The surface this nanobody covers is built around a β-strand near the target's C-terminus and the loop that follows it, with part of a helix and an earlier loop alongside. The target is a DUF6970 domain-containing protein from Dokdonella sp., and the sequence here may be a single domain of it.

Target sequence: MKPAMTLATLFAAILAGPSACATNRPMQAEWVAQMIARFEAEPVANPPRRILRYRYRDQFVYYVPPSCCDQPSTLYDAKGKVLCAPDGGLTGRGDGRCTDFREKRSNESLVWSDVRKR

Starting nanobody: QVQLVESGGGSVQAGGSLRLSCAASGQIDDDFVFGWFRQAPGKEREGVAALNESLGLTYYADSVKGRFTVSLDNAKNTVYLQMNSLKPEDTALYYCAAVRSLGGLSLYEGRFDYWGQGTQVTVSA

Co-folded model of the target and the binder:
Amino acid sequence: MKPAMTLATLFAAILAGPSACATNRPMQAEWVAQMIARFEAEPVANPPRRILRYRYRDQFVYYVPPSCCDQPSTLYDAKGKVLCAPDGGLTGRGDGRCTDFREKRSNESLVWSDVRKR
Amino acid sequence: QVQLVESGGGSVQAGGSLRLSCAASGQIDDDFVFGWFRQAPGKEREGVAALNESLGLTYYADSVKGRFTVSLDNAKNTVYLQMNSLKPEDTALYYCAAVRSLGGLSLYEGRFDYWGQGTQVTVSA
């Protein structure tokens, strides 16, 4: 009387769903975050460092003003590759590869500014 | 260790006003930078306004400058976004964000470590 039915239930381990653990943190920004972290780990510069974003040549670009004096500026594409030095350097005219940057840029946005006091 | 909770979203007709609140709790001090971000359906999230608490410095996206004001009530650890002259283009999910910074200011979402869940703002024509 009463056969014992042993039901071996295979629990398919549910999955490791991606725990989008509620940070809302964007993914594609890592190289900019790394650059900011590097600047913040250095003493505040004179002039203080900053990073601006513009629309230029049908893409978003990131502009870093010269660190000092005769140093060139740097313009990065969205993936962090150097496009050009639009200004700065010995002549103040950069590397000559983005001479229309000031005229053709738009949609300026402050990515980061170092506001520490010396 | 920092929690952010937005409130004050809702529906309003074009030309109207709303004030969003972002209550911050946990390990908060004067070294925090706060930001407001928004994301409209089908668009990338964009920075709207930022505040450096210790210096009282603010920065605004061009699309909202003159219409939006960010401010802080230090006693309540609450950041506000006053939105005036609202347009249908302002319709979005609005997020509060924060980061401990040695004196930075930013509208770059990748900079911010702490985020709220968002509050919806809908502006009808």

All structures are computer models, and all effects on binding are predicted from them, not measured. Numbering is sequential along each chain and follows no antibody scheme.

At the start, CDR3 lies along the strand, with binder Gly103, Leu105 and Leu107 making backbone hydrogen bonds to target Val115, Ser113 and Leu110, respectively. CDR2 side chains rest against target Val115 and Leu110. Each mutant is made from the working design, meaning the best so far, and compared with it.

The first mutant, p.Glu109Leu, replaces a CDR3 glutamate that lies against Pro26 in a target loop. Predicted binding is weaker, and the change is dropped. The binder cannot be placed reliably, so the leucine's contacts are unknown. Although a hydrophobic side chain can suit a neighbouring proline, this position may be exposed enough to prefer a polar one.

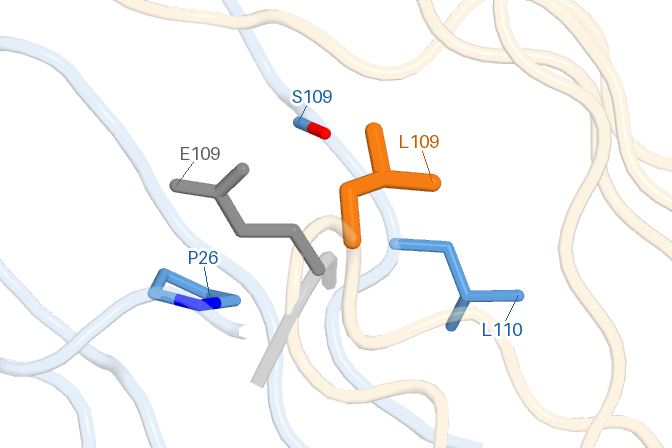
The p.Glu109Leu mutant is overlaid on the earlier pose near target Pro26, Ser109 and Leu110, with the old side chain gray, the new one orange and target residues blue. Only one of the repeated predictions is pictured each time, with dashes for its possible hydrogen bonds; the description keeps to bonds found in a majority of the models.

In CDR2, p.Leu57Ile alters a residue that touches target Val115. The change is computed to be favorable and enters the working design. Isoleucine touches the same valine, so the contacts alone do not explain the gain. Branching closer to the backbone may give a snugger fit at the same size.

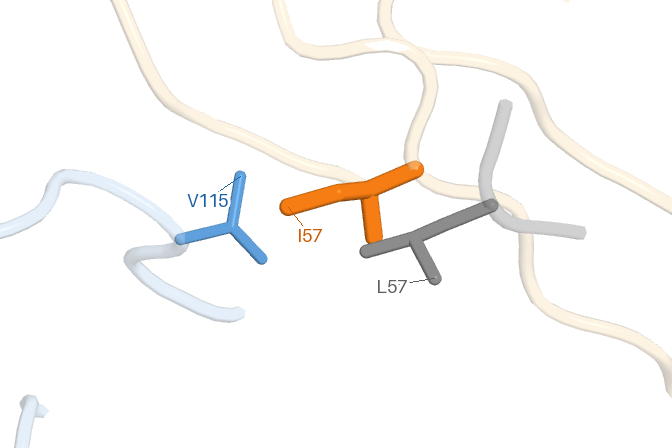
The p.Leu57Ile change is shown beside target Val115.

Nearby, p.Tyr59Pro replaces the CDR2 tyrosine that rests on Leu110 of the target strand. This mutant is a far poorer predicted binder, and no dependable pose emerges. Proline removes both the aromatic ring and a backbone NH, which could cost the packing and distort this part of the nanobody.

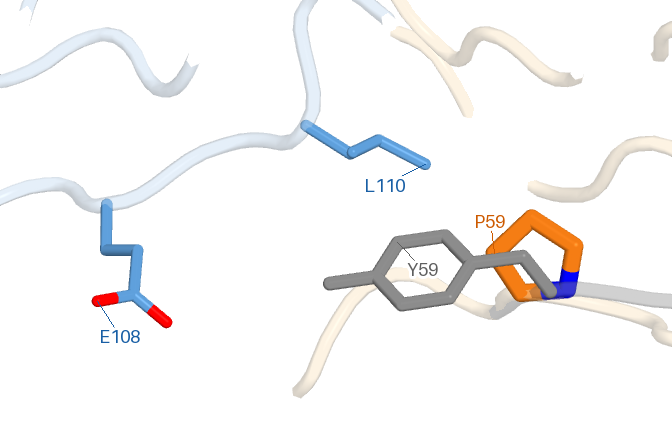
Target Glu108 and Leu110 appear with p.Tyr59Pro.

With p.Gly110Asn, a side chain is added to a CDR3 residue that only grazes target Gln28. The change is computed to be unfavorable, and the binding arrangement becomes uncertain. There may be little room for asparagine, or the loop may need backbone angles that glycine adopts most easily.

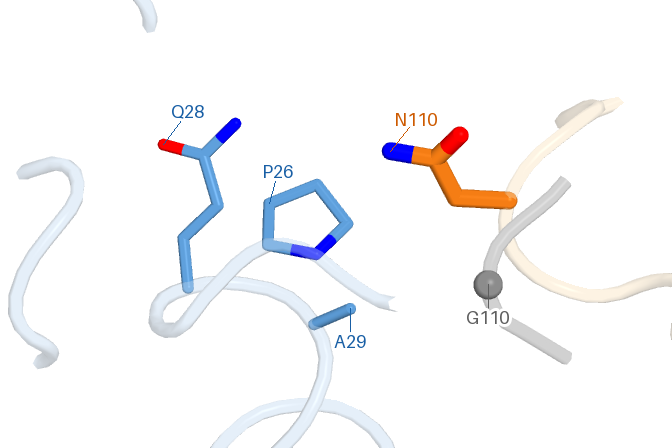
The site of p.Gly110Asn is drawn with target Pro26, Gln28 and Ala29.

Another CDR3 glycine, in faint contact with target Glu40, Trp112, Ser113 and Val115, gains a methyl group in p.Gly104Ala. Predicted binding weakens, so the glycine stays. The model gives no trustworthy pose, but this residue sits between two that hydrogen-bond to the target backbone, and even a methyl might disturb their alignment.

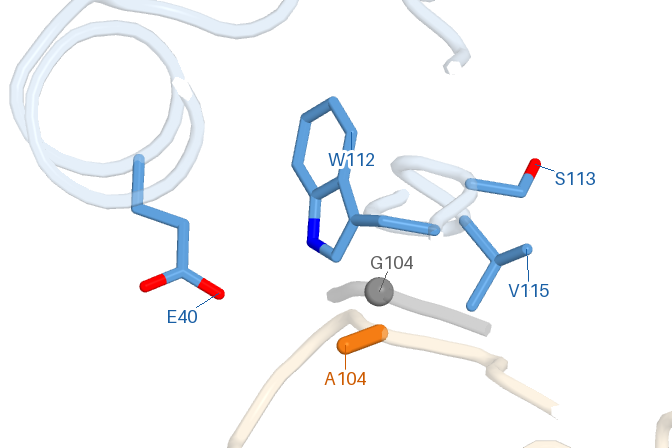
The p.Gly104Ala change appears among target Glu40, Trp112, Ser113 and Val115.

The mutant p.Tyr59His again replaces the binder's ring on target Leu110. Predicted binding is essentially unchanged, and the working design keeps tyrosine. Histidine also lies against Leu110, which suggests that a smaller flat ring can do the same job and that the tyrosine hydroxyl is dispensable.

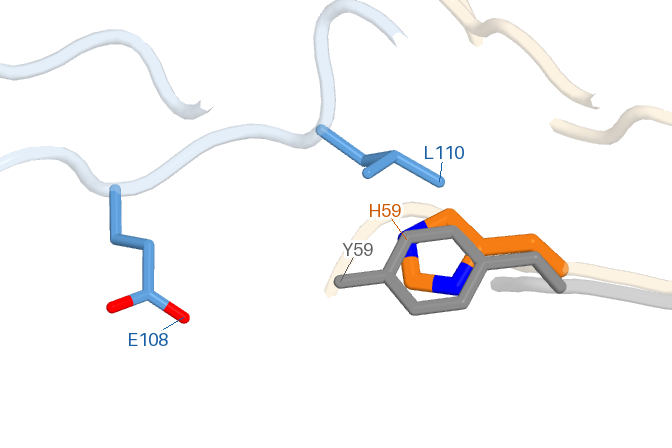
This view shows p.Tyr59His with target Glu108 and Leu110.

In CDR3, p.Arg111Tyr replaces an arginine that touches target Ile36 and forms a salt bridge with Glu40 on the target helix. The result is a better predicted binder and becomes the working design. Tyrosine nestles against target Ile36, Glu40 and Trp112 and hydrogen-bonds to Glu40, while binder Ser101 loses its own bond to that glutamate. A neutral residue probably suits this partly hydrophobic patch, where a salt bridge may not repay the cost of stripping water from a charge.

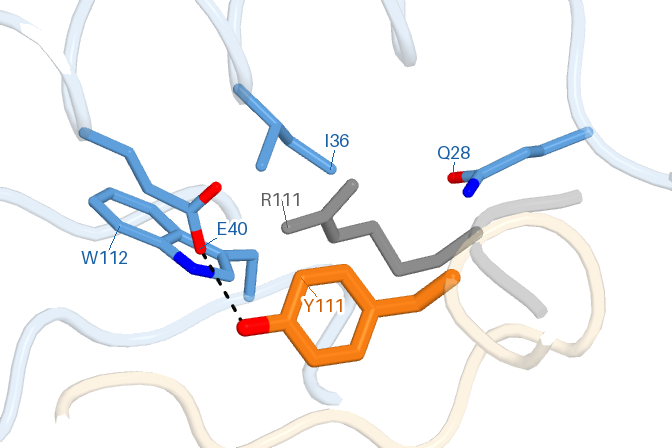
Target Gln28, Ile36, Glu40 and Trp112 are drawn around p.Arg111Tyr.

Next, p.Tyr111Lys puts a flexible, positively charged side chain in place of the ring that meets target Ile36, Glu40 and Trp112. Predicted binding is much weaker, and tyrosine is retained. Lysine could in principle pair with Glu40, but no reliable pose supports that. Its charge may be costly so close to nonpolar side chains.

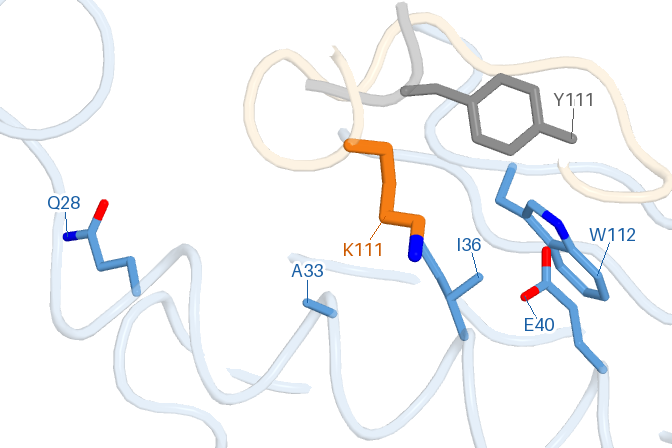
The p.Tyr111Lys change is shown with target Gln28, Ala33, Ile36, Glu40 and Trp112.

Back in CDR2, p.Ile57Tyr exchanges the isoleucine on target Val115 for an aromatic residue. This is a poorer predicted binder, so isoleucine remains. Tyrosine still reaches Val115 but finds no additional partner. The small valine seems to reward a close match in shape more than extra bulk.

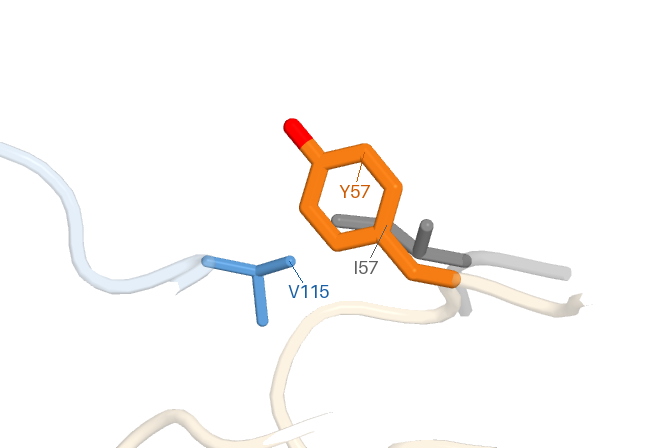
Target Val115 is pictured next to p.Ile57Tyr.

The change p.Phe112Ile concerns a CDR3 phenylalanine with no consistent contact with the target. It is computed to be strongly unfavorable and leaves the binder's placement unresolved. Direct contacts do not account for this. The ring may brace CDR3 against the body of the nanobody, as aromatic residues near the end of this loop often do.

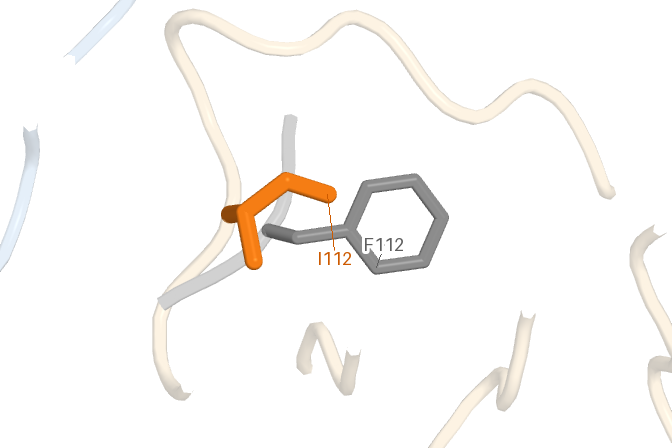
The p.Phe112Ile mutant is superimposed on the earlier pose, with no target residue near enough to draw.

In p.Leu107Gly, the side chain is removed from a CDR3 residue whose backbone hydrogen-bonds to that of target Leu110. Predicted binding is far weaker, with no convincing pose. Glycine has the atoms to make the same bond, so the likely cause is added flexibility or the loss of side-chain packing that holds the loop in shape.

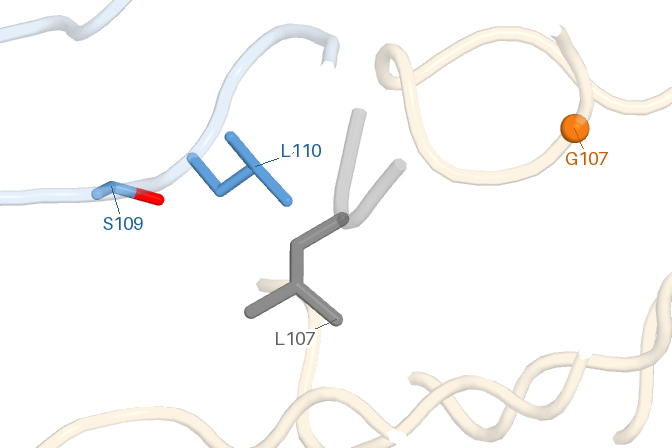
An overlay on the earlier pose shows p.Leu107Gly by target Ser109 and Leu110.

The mutant p.Tyr111Asp substitutes a short acidic residue for the binder tyrosine that contacts target Ile36, Glu40 and Trp112. It is a much poorer predicted binder and is set aside. The pose is too uncertain to give contacts, but aspartate would plausibly repel Glu40 as well as bring a charge to the hydrophobic patch.

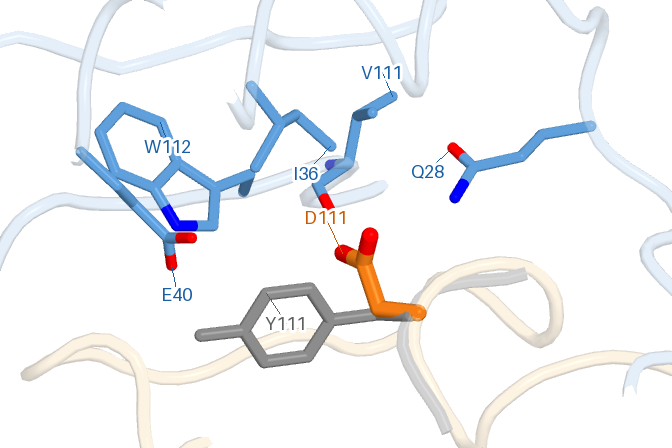
Laid onto the earlier pose, p.Tyr111Asp appears with target Gln28, Ile36, Glu40, Val111 and Trp112.

Earlier in CDR3, p.Leu102Lys replaces a leucine that makes no lasting contact with the target. Predicted binding is stronger, and the change joins Ile57 and Tyr111 in the working design. Lysine has no regular partner either, so the contacts leave the gain unexplained. The position may face solvent, where a charged residue is more at home.

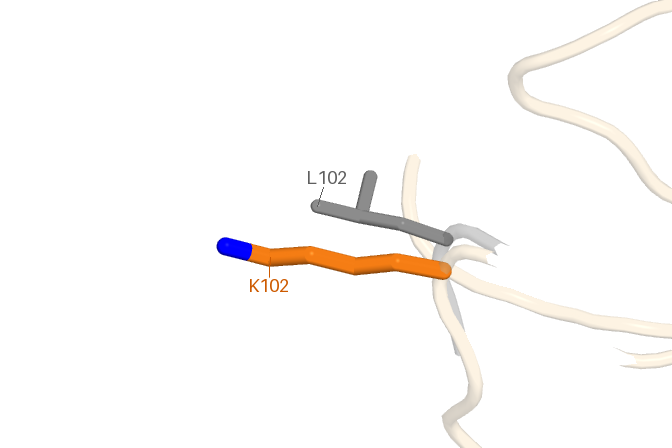
The p.Leu102Lys change is shown with no target residue in drawing range.

With p.Tyr108Leu, an aliphatic side chain takes the place of the CDR3 ring that lies against target Ala29, Val32 and Val111. The change is computed to be highly unfavorable and is not kept. Leucine retains only the Val111 contact, and the binder shifts on the target. Tyrosine's length and flat face probably let it bridge two segments of the target and fix the binder's orientation.

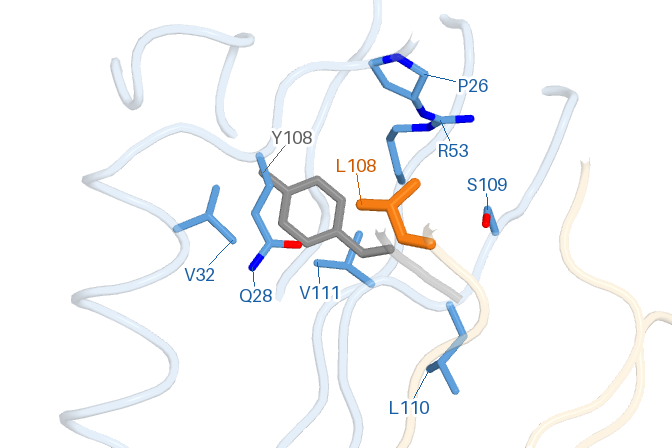
Target Pro26, Gln28, Val32, Arg53, Ser109, Leu110 and Val111 frame p.Tyr108Leu.

The change p.Tyr111Arg restores the starting residue where tyrosine now touches target Ile36 and Trp112 and hydrogen-bonds to Glu40. Predicted binding is much weaker, so tyrosine stays. Arginine recovers the salt bridge to Glu40 and touches Ile36, but loses Trp112. Together with the lysine and aspartate mutants, this suggests that charge of either sign is unwelcome here.

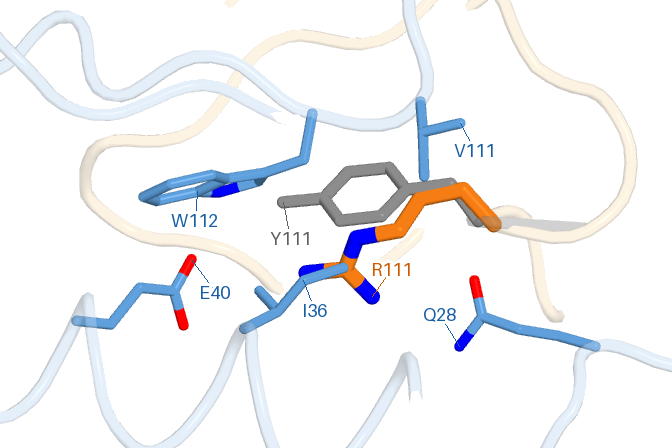
For p.Tyr111Arg, the previous binder is overlaid on the new pose beside target Gln28, Ile36, Glu40, Val111 and Trp112.

In p.Tyr59Glu, the CDR2 ring on target Leu110 gives way to an acidic side chain. The mutant is a poorer predicted binder, and the working design stands. Glutamate still touches Leu110, but a flexible, charged chain probably covers leucine less well than the ring of tyrosine or histidine.

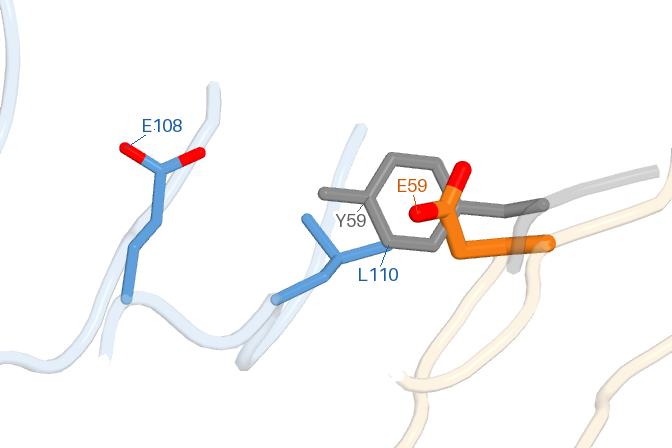
The p.Tyr59Glu change is drawn alongside target Glu108 and Leu110.

A double mutant combines p.Leu55Gln, at a CDR2 leucine touching target Val115, with p.Tyr111Ala, at the CDR3 tyrosine that meets target Ile36, Trp112 and Glu40. Predicted binding is stronger, and both changes are kept. Gln55 preserves the Val115 contact and adds a hydrogen bond to the backbone of target Lys117, while Ala111 only brushes target Gln28 and Val111. Elsewhere, binder Ser106 gains a hydrogen bond to the backbone of target Leu110, binder Glu109 settles against target Pro26, and binder Tyr108 trades target Val32 for Arg53. The glutamine's new bond may help, and a small, neutral alanine may let CDR3 reseat itself, but neither change is tested alone, so neither can be given the credit.

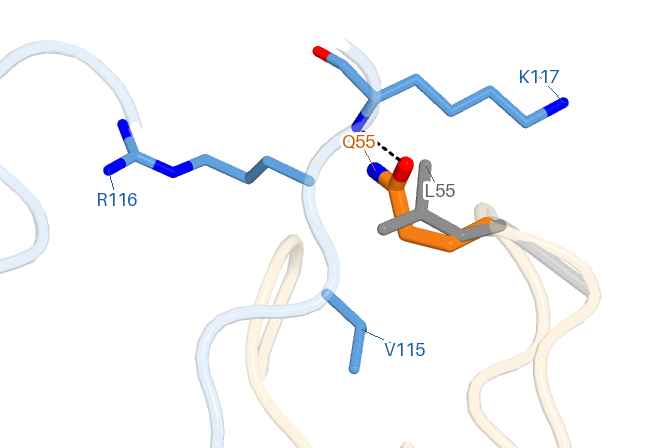
The p.Leu55Gln change is shown with target Val115, Arg116 and Lys117, with the previous binder laid onto the new pose.

This double mutant is the best design overall and a far better predicted binder than the starting nanobody. It differs from the start by p.Leu55Gln, p.Leu57Ile, p.Leu102Lys and p.Arg111Ala, and its interface is modelled with confidence.

Final nanobody: QVQLVESGGGSVQAGGSLRLSCAASGQIDDDFVFGWFRQAPGKEREGVAALNESQGITYYADSVKGRFTVSLDNAKNTVYLQMNSLKPEDTALYYCAAVRSKGGLSLYEGAFDYWGQGTQVTVSA

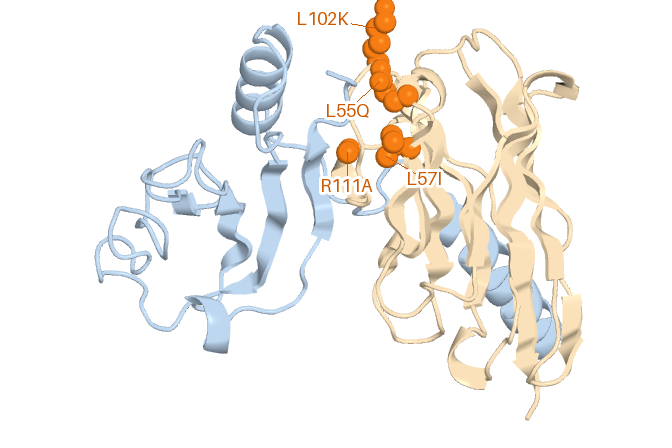
The whole final complex has the target in pale blue and the binder in pale orange, with side chains that differ from the start as orange spheres.

The predictions favor a binder whose CDR3 pairs with the target backbone from Leu110 to Val115. In the final model, binder Gly103 and Leu105 through Tyr108 supply those hydrogen bonds. A second foothold lies on the earlier target loop, where binder Glu109, Gly110 and framework Trp115 meet target Pro26, Gln28 and Arg25, respectively. Within CDR3, the predictions favor keeping the aromatic Tyr108, the glycines at 104 and 110, the polar Glu109, and the bulky Leu107 and Phe112 that may support the loop, though each is compared with only one alternative. Lysine is preferred to leucine at binder position 102. Position 111 does best uncharged, as tyrosine or, in combination with Gln55, as alanine.

In CDR2, the predictions favor a compact, branched isoleucine at 57 against target Val115 and a flat ring, tyrosine or histidine, at 59 against target Leu110. Glutamine at 55 offers both packing and a bond to the target backbone, with support only from the double mutant. The things to avoid in the binder are a charge at 111, even one that pairs with target Glu40, proline or glutamate at 59, a large ring at 57, side chains at 104 and 110, and smaller replacements for Leu107, Tyr108 or Phe112.